An antibody against an archaeal DUF5679 domain-containing protein

The binder covers a surface of short strands and connecting loops on an archaeal DUF5679 domain-containing protein, where lysines and arginines lie among exposed hydrophobic side chains. It is an antibody Fv, made of heavy and light variable domains. All structures and binding outcomes described here come from computation rather than measurement.

Target sequence: MPTARCMKCRTQVEIKDPEEVILKNGLKSLKGVCPNCGTKVSRILGKASEEEIKAKQAEQESEEKEAA

Starting binder: VH: EVQLVQSGAEVKKPGESLNISCKASGYTFTDNDFAWVRQLPGKGLEWMGIIDPEDSETRYSPSFQGQVTISADKSISTAYLQWRSLKASDSAVYYCARLDYLTNAFDLWGRGTLVTVSS VL: QSVLTQPPSVSGAPGQRVTISCAGSSSNSIDGGPVYWYQQLPGTAPKLLIYGDEFRESGVPDRFSGSKSGTSASLAITGLQAEDEADYYCQSADEDNGYNGVFGTGTKVTVL

Backbone model:
Amino acid sequence: MPTARCMKCRTQVEIKDPEEVILKNGLKSLKGVCPNCGTKVSRILGKASEEEIKAKQAEQESEEKEAA
Amino acid sequence: EVQLVQSGAEVKKPGESLNISCKASGYTFTDNDFAWVRQLPGKGLEWMGIIDPEDSETRYSPSFQGQVTISADKSISTAYLQWRSLKASDSAVYYCARLDYLTNAFDLWGRGTLVTVSS
Amino acid sequence: QSVLTQPPSVSGAPGQRVTISCAGSSSNSIDGGPVYWYQQLPGTAPKLLIYGDEFRESGVPDRFSGSKSGTSASLAITGLQAEDEADYYCQSADEDNGYNGVFGTGTKVTVL
């Protein structure tokens, strides 16, 4: 199980309710919450694939058009 | 567009109260913690405190504990920094910044609010 | 109590490499958590350059790089350009606050 540092608890925790996201610079992050205090936490997983980046860019462009 | 819009410059006298604001737009305000950073004239950046806008849990730097109040109103996506009684030494630029929990970095900053307290 | 010490200034000619150190105190915030770097151009708000010790924010040129060893972190700027003349701050977690609350003392980069 991937872990992340919880800054509130000052320790590595197992990420609760994990979800992968793609950052603007093409890195992939696993986001979730600290099981002890509920603070949002994350861990960098590495580079996203070109296909994952393209899918994310298309999704983000659609969201921006709807928000406008 | 994703941005933080800070309230305008303030000119105050010692002993007066002040409430400055930072309004978030273009993202879900409650997704990330929100911080205030002070910069005294000609000096570096000083972290003042941070708030989780979802439940208003607030943490202060020891240097600022009891000196200011940080709050948020999630219904209007706005964070606040408040003084009950300003001092001349409070003259500074105050920045608001979003803590991006995906990177744990301050990735989005307001342009700053200049506060001038005449002595 | 926690202080991240940076040199007050560094300088280099265009095209050269400069490095900025960021040294933690005995509270060891650099050793225990990630280091971040910010650029502040004159009269502007800070801008994120590096997060998690070494990862560049989107849009930051690859001539900026971060590293960490023990209680010390470093930002390197290669191919120095006039536009790099700014103040640079490292940042790390404050042990007592549990968040990224400690900024370094700041370094002015001068391009000769």

Binder residues carry the prefix H: or L: for the heavy or light chain, and target residues have none. Numbering runs sequentially along each chain. Each variant is built on, and compared with, the baseline, meaning the best design so far.

The prediction is that H:R59->L + H:L102->P + L:Y51->K greatly weakens binding. In the baseline, H:R59 of CDR-H2 rests against K8, while H:L102 of CDR-H3 touches V21, L23 and K31 and hydrogen-bonds through its backbone to S42. The framework residue L:Y51 bonds to N25 and lies on L27. The variant cannot be placed reliably. Proline has no amide hydrogen to donate, and lysine adds positive charge near a basic surface, so either could contribute.

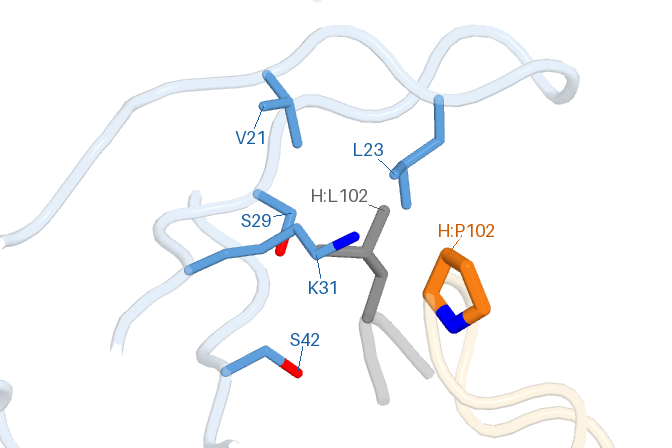
H:L102->P near V21, L23, K31 and S42, with the old side chain gray, the new one orange and target residues blue. Dashes in these pictures mark polar contacts in a single prediction; the discussion ignores those that don't recur across predictions.

For H:L102->Y + L:N97->W, the model expects binding to fall. L:N97, in CDR-L3, only grazes R10, whereas H:L102 sits directly against the target's strands. Both replacements are bulky aromatics and may crowd the interface, but the variant's position is too uncertain to show this.

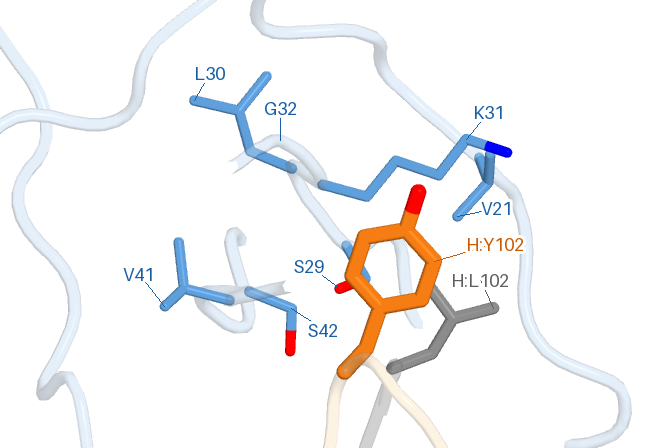
H:L102->Y near V21, K31 and S42, with the designs superimposed.

After H:D33->W + L:E95->D, the binder is predicted to bind more tightly. The aspartate in CDR-H1 had no lasting contact, but tryptophan reaches M7 and K8, and H:L99 now meets M7 too. A broad ring suits methionine and the hydrocarbon stem of lysine. In CDR-L3, L:D95 trades a backbone hydrogen bond to R10 for packing against R5 and R10 and a salt bridge with R5. H:D31 loses its backbone bond to K40, and H:L102 leaves V21. Either substitution could supply the gain, and both enter the baseline.

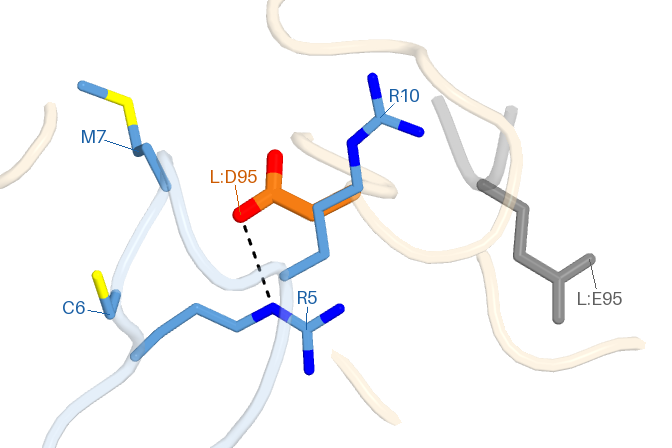
L:E95->D near R5, M7 and R10, with the designs superimposed.

The calculation suggests that L:D96->M leaves predicted binding about unchanged. In the current baseline this CDR-L3 aspartate has no persistent contact with the target, and methionine finds none either. Its charge appears dispensable despite the nearby arginines. The aspartate stays.

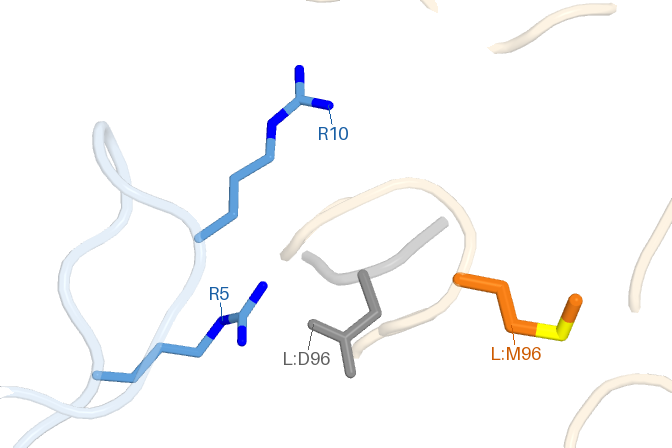
L:D96->M with R5 and R10.

For H:L102->H + L:F55->E + L:R56->Y, binding is expected to fall sharply. Histidine keeps the contacts with L23 and K31 and hydrogen-bonds to S29 and S42. In CDR-L2, however, glutamate only brushes L27 and K47 where phenylalanine covered L27 and I44, and L:Y56 loses the backbone bond to N25. Placing a carboxylate at a hydrophobic patch is a plausible cost, though its share is unknown.

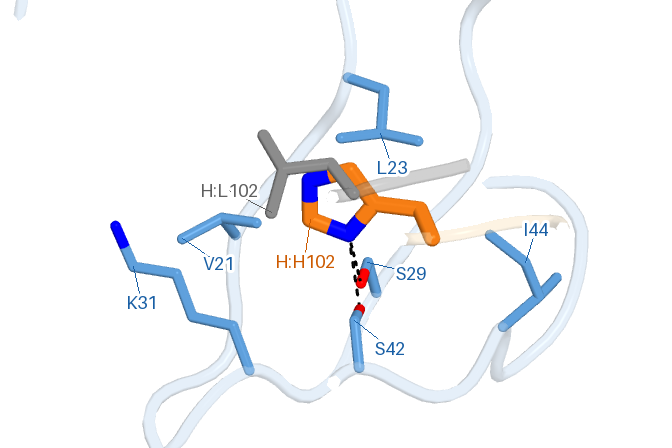
H:L102->H among L23, S29, K31 and S42.

With L:D31->A + L:F55->Y + L:E57->D, the binder is expected to bind more tightly. Position L:31, in CDR-L1, has no regular contact before or after, and L:57 only skims N25 with either acid. Tyrosine keeps an aromatic ring on L27 and I44, while H:L102 loses a backbone bond to S29. These contacts do not explain the improvement. All three substitutions are carried forward.

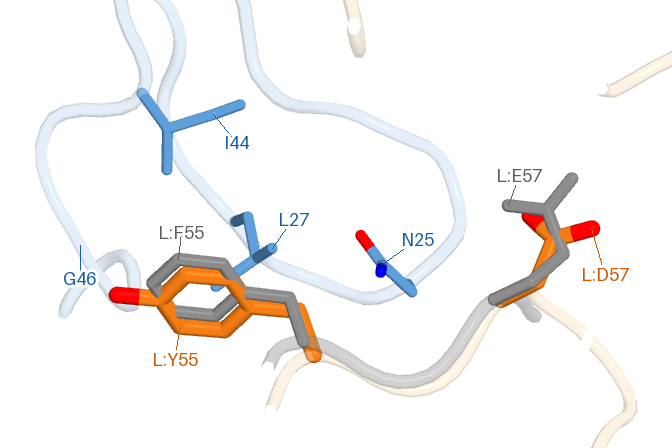
L:F55->Y + L:E57->D near N25, L27 and I44.

The prediction is that H:D55->S weakens binding. This CDR-H2 aspartate forms a salt bridge with K8, which the neutral serine hardly reaches. The bridge from H:D52 to K8 disappears too, although H:E57 gains packing against the lysine. The acidic residues seem to hold K8 cooperatively, so removing one disturbs a neighbor.

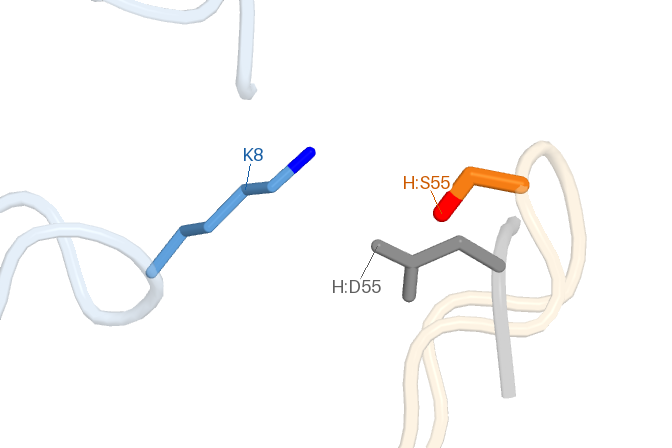
H:D55->S beside K8.

For H:L99->S + L:Y55->F, the model expects a large fall in binding. H:L99, in CDR-H3, lies against M7, and the small, polar serine gives up that contact. Phenylalanine still covers L27 and I44 as tyrosine did. Lost hydrophobic cover for M7 is the more visible explanation, but the missing tyrosine hydroxyl may matter too.

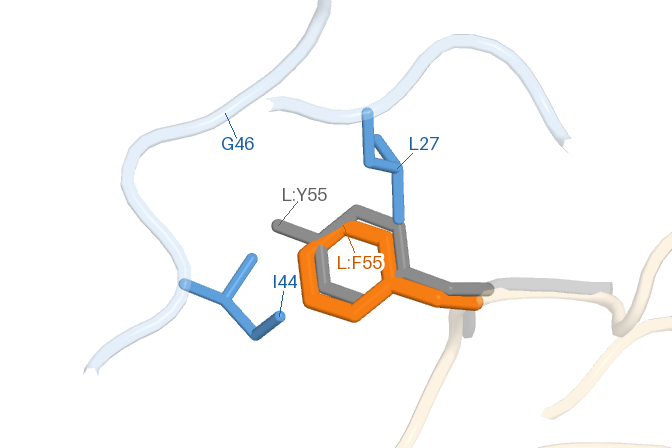
L:Y55->F beside L27, I44 and G46.

After H:R59->E + H:L99->V + L:D95->E, the binder is predicted to bind much more loosely. In the baseline, H:R59 lies against the like-charged R10 and hydrogen-bonds to the backbone of M7. Glutamate gains a salt bridge with R10 but gives up that bond. Valine still touches M7, with a shorter side chain, and L:E95 loses the bridge to R5. An attractive new charge pair apparently cannot offset the combined changes around M7 and R5.

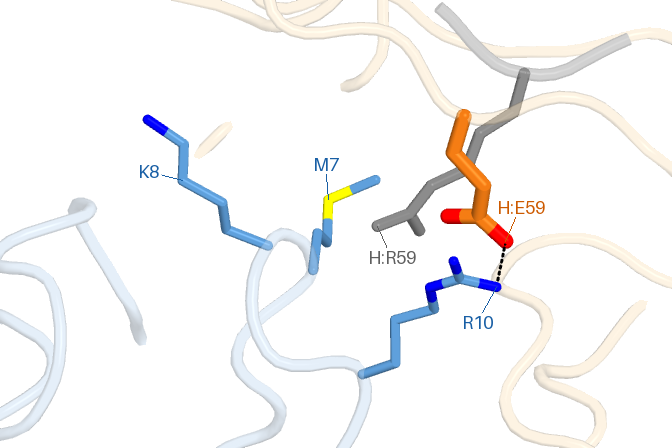
H:R59->E near M7, K8 and R10.

The calculation suggests that H:D31->N + H:Y101->L + H:L102->P greatly weakens predicted binding, and it finds no dependable placement for the variant. In the baseline, H:D31 of CDR-H1 touches K40, H:Y101 lies on K40 and V41, and the backbones of H:Y101 and H:L102 both bond to S42. Removing the ring while constraining the next residue with proline may disrupt this close fit to the strand.

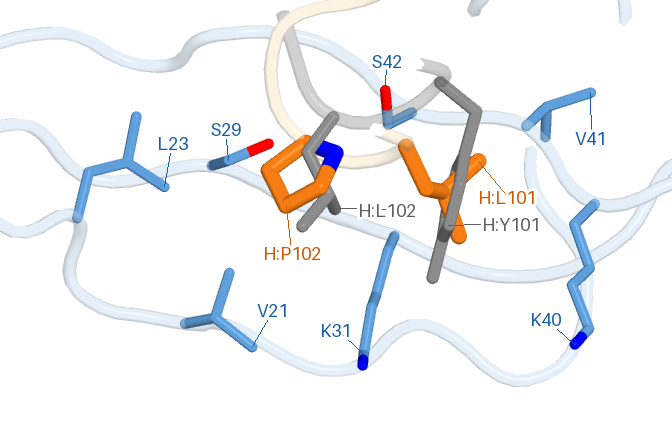
H:Y101->L + H:L102->P near L23, K31, K40, V41 and S42.

For L:Y55->M, binding is expected to fall. Methionine reaches L27 and I44 just as tyrosine does, so the contacts alone do not account for the loss. Since this substitution is made by itself, it suggests that hydrophobicity is not enough here. A flat, rigid ring may cover the patch better than a flexible chain.

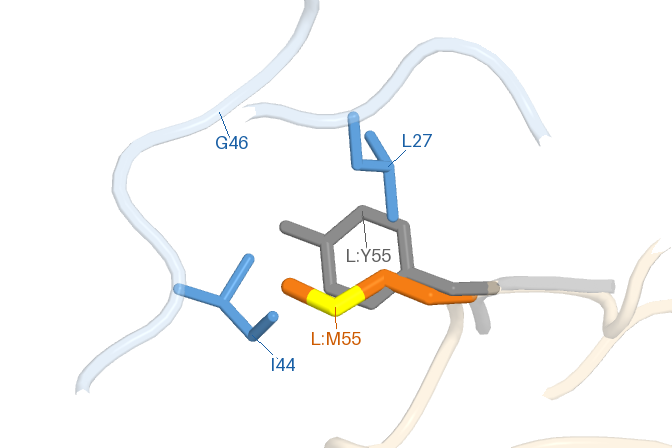
L:Y55->M beside L27, I44 and G46.

After L:D95->T, the binder is expected to bind much as before. Threonine gives up both the packing and the salt bridge with R5 and makes no stable contact in their place. That bridge therefore seems to add little, perhaps because water competes for the charges. This hints that H:W33 supplied the earlier paired gain, though it is never tested alone. The baseline keeps L:D95.

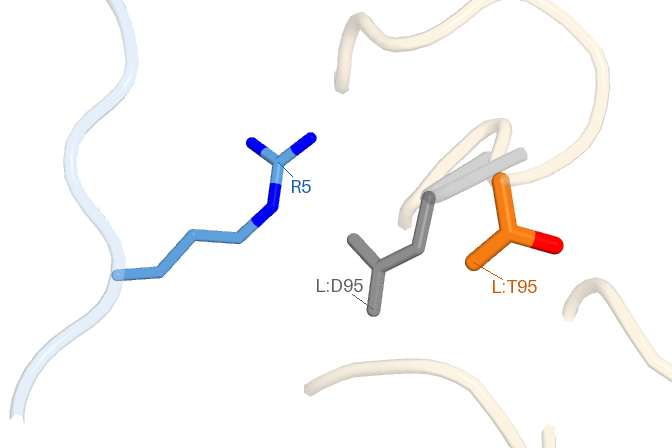
L:D95->T beside R5.

The prediction is that H:Y101->R greatly weakens binding. Arginine preserves the backbone bond to S42, packs against K31 and K40, and adds a hydrogen bond to the backbone of G32. It also loses V41 and brings a positive charge close to both lysines. Repulsion probably outweighs the new bond, whereas tyrosine can lie along a lysine stem without that penalty.

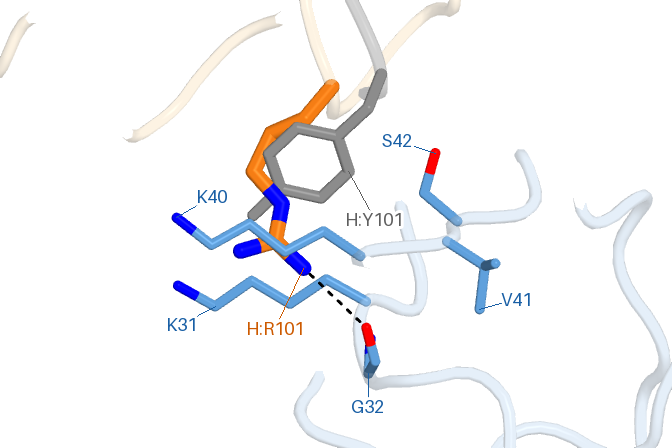
H:Y101->R among K31, G32, K40, V41 and S42.

For H:L102->S + L:Y55->L + L:D57->T, the model expects binding to fall steeply, with no clear bound arrangement. Serine offers little to cover L23 and K31, and leucine removes the ring over L27 and I44. L:D57 was only marginally in contact with N25. Weakening two hydrophobic contact sites at once is a reasonable, though unconfirmed, explanation.

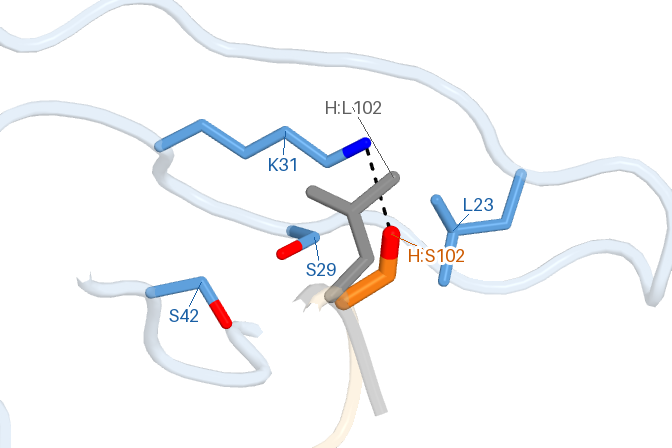
H:L102->S near L23, S29, K31 and S42.

With H:R59->Y + L:Y55->D + L:Y99->W, the binder is predicted to bind far more loosely. H:Y59 rests on K8 but loses the bond to the M7 backbone and the contact with R10. L:D55 keeps L27 and loses I44, again putting an acid at the hydrophobic patch. In CDR-L3, tryptophan touches M7 as tyrosine did. The first two substitutions show the clearer losses, but their effects cannot be separated.

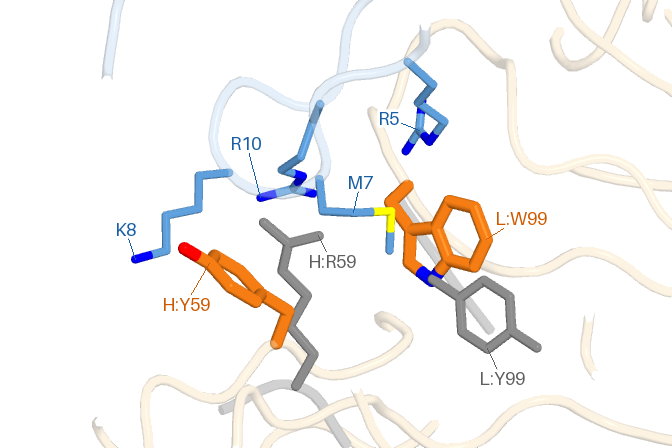
H:R59->Y + L:Y99->W near R5, M7, K8 and R10.

The calculation suggests that H:D31->T + H:Y101->H + H:L102->M greatly weakens predicted binding. The variant has no trustworthy placement, so its contacts are unknown. It removes the acid beside K40, puts a smaller, more polar ring where tyrosine met K40 and V41, and replaces the branched leucine at L23 and K31. Although histidine stays aromatic and methionine hydrophobic, this region may depend on exact shape.

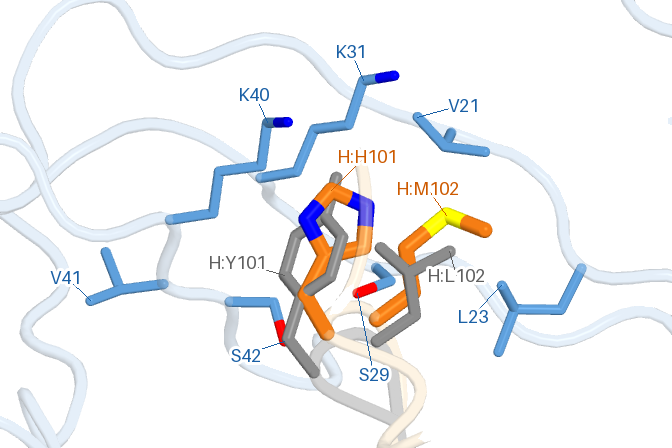
H:Y101->H + H:L102->M near L23, K31, K40, V41 and S42.

For H:D55->A + L:D95->W, binding is expected to fall. Alanine, like serine before it, scarcely reaches K8, and the H:D52 salt bridge is again lost. Tryptophan replaces the salt bridge to R5 with a backbone hydrogen bond and still lies against that arginine. The resemblance to H:D55->S points to the disturbed K8 site as the probable cause.

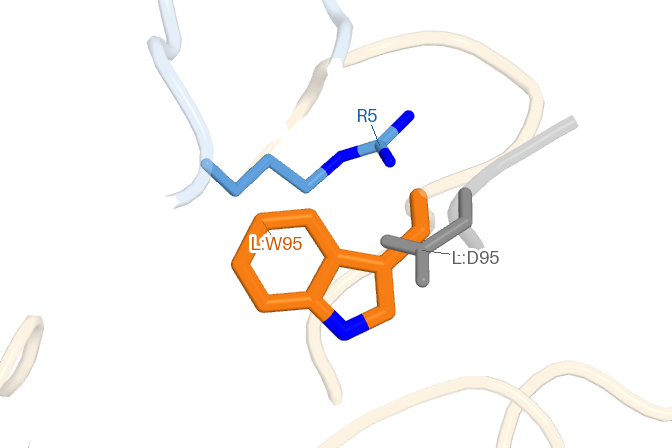
L:D95->W beside R5.

After H:T103->I, the binder is predicted to bind more tightly. This CDR-H3 threonine only grazes L23 and S42, and isoleucine does the same while also brushing I44. The neighboring H:L102 regains its backbone bond to S29, but that bond also appears in several poorer variants and cannot explain the gain alone. Isoleucine keeps threonine's branched shape with a more hydrophobic surface, which may suit the edge of L23 and I44. It joins the baseline.

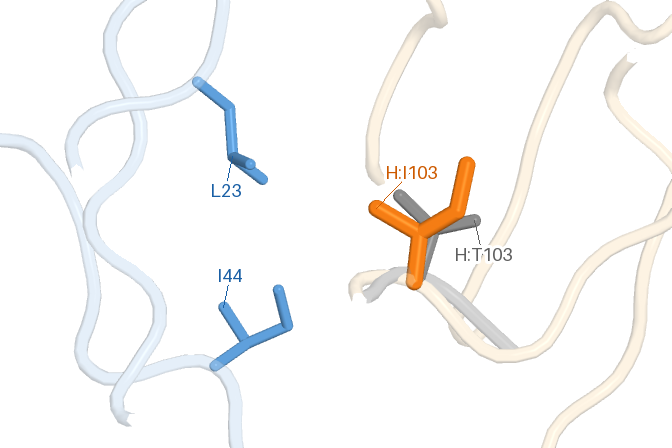
H:T103->I beside L23 and I44.

This baseline is the best design overall, carrying H:D33->W + H:T103->I + L:D31->A + L:F55->Y + L:E57->D + L:E95->D. It is predicted to bind far better than the starting antibody, with moderate confidence in the modelled interface.

Final binder: VH: EVQLVQSGAEVKKPGESLNISCKASGYTFTDNWFAWVRQLPGKGLEWMGIIDPEDSETRYSPSFQGQVTISADKSISTAYLQWRSLKASDSAVYYCARLDYLINAFDLWGRGTLVTVSS VL: QSVLTQPPSVSGAPGQRVTISCAGSSSNSIAGGPVYWYQQLPGTAPKLLIYGDEYRDSGVPDRFSGSKSGTSASLAITGLQAEDEADYYCQSADDDNGYNGVFGTGTKVTVL

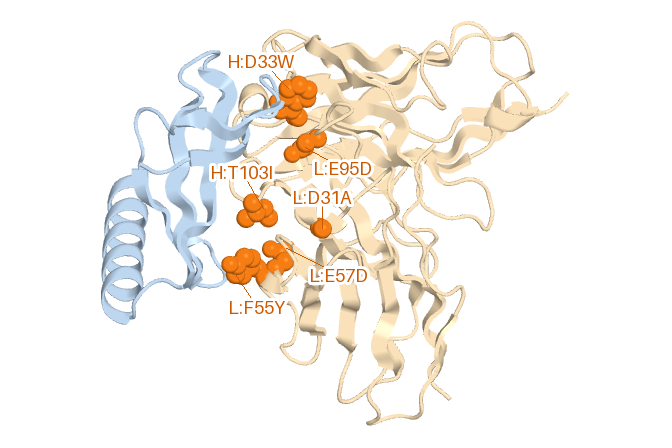
The final complex, with the target pale blue, the binder pale orange and side chains that differ from the start shown as orange spheres.

The predictions favor a binder that covers this target's hydrophobic groups and places its charges selectively. Along the strand at K40 to S42, they favor an uncharged aromatic, tyrosine, at H:101 and leucine at H:102, both bonded through the backbone to S42, with hydrophobic isoleucine at H:103. Every variant that replaces H:L102 fares worse, although each carries other substitutions. L27 and I44 are best covered by tyrosine at L:55, accompanied by L:Y51, which also bonds to N25.

Around M7 and K8, the predictions favor hydrophobic cover from H:W33, H:L99 and L:Y99, acids at H:52, H:55 and H:57, and, more tentatively, arginine at H:59 to bond with the target's backbone. L:95 and L:96 appear more tolerant. The changes to avoid are positive charge between K31 and K40, loss of the acid at H:55 and loss of the ring at L:55, and probably also proline at H:102 or a small polar residue at H:99.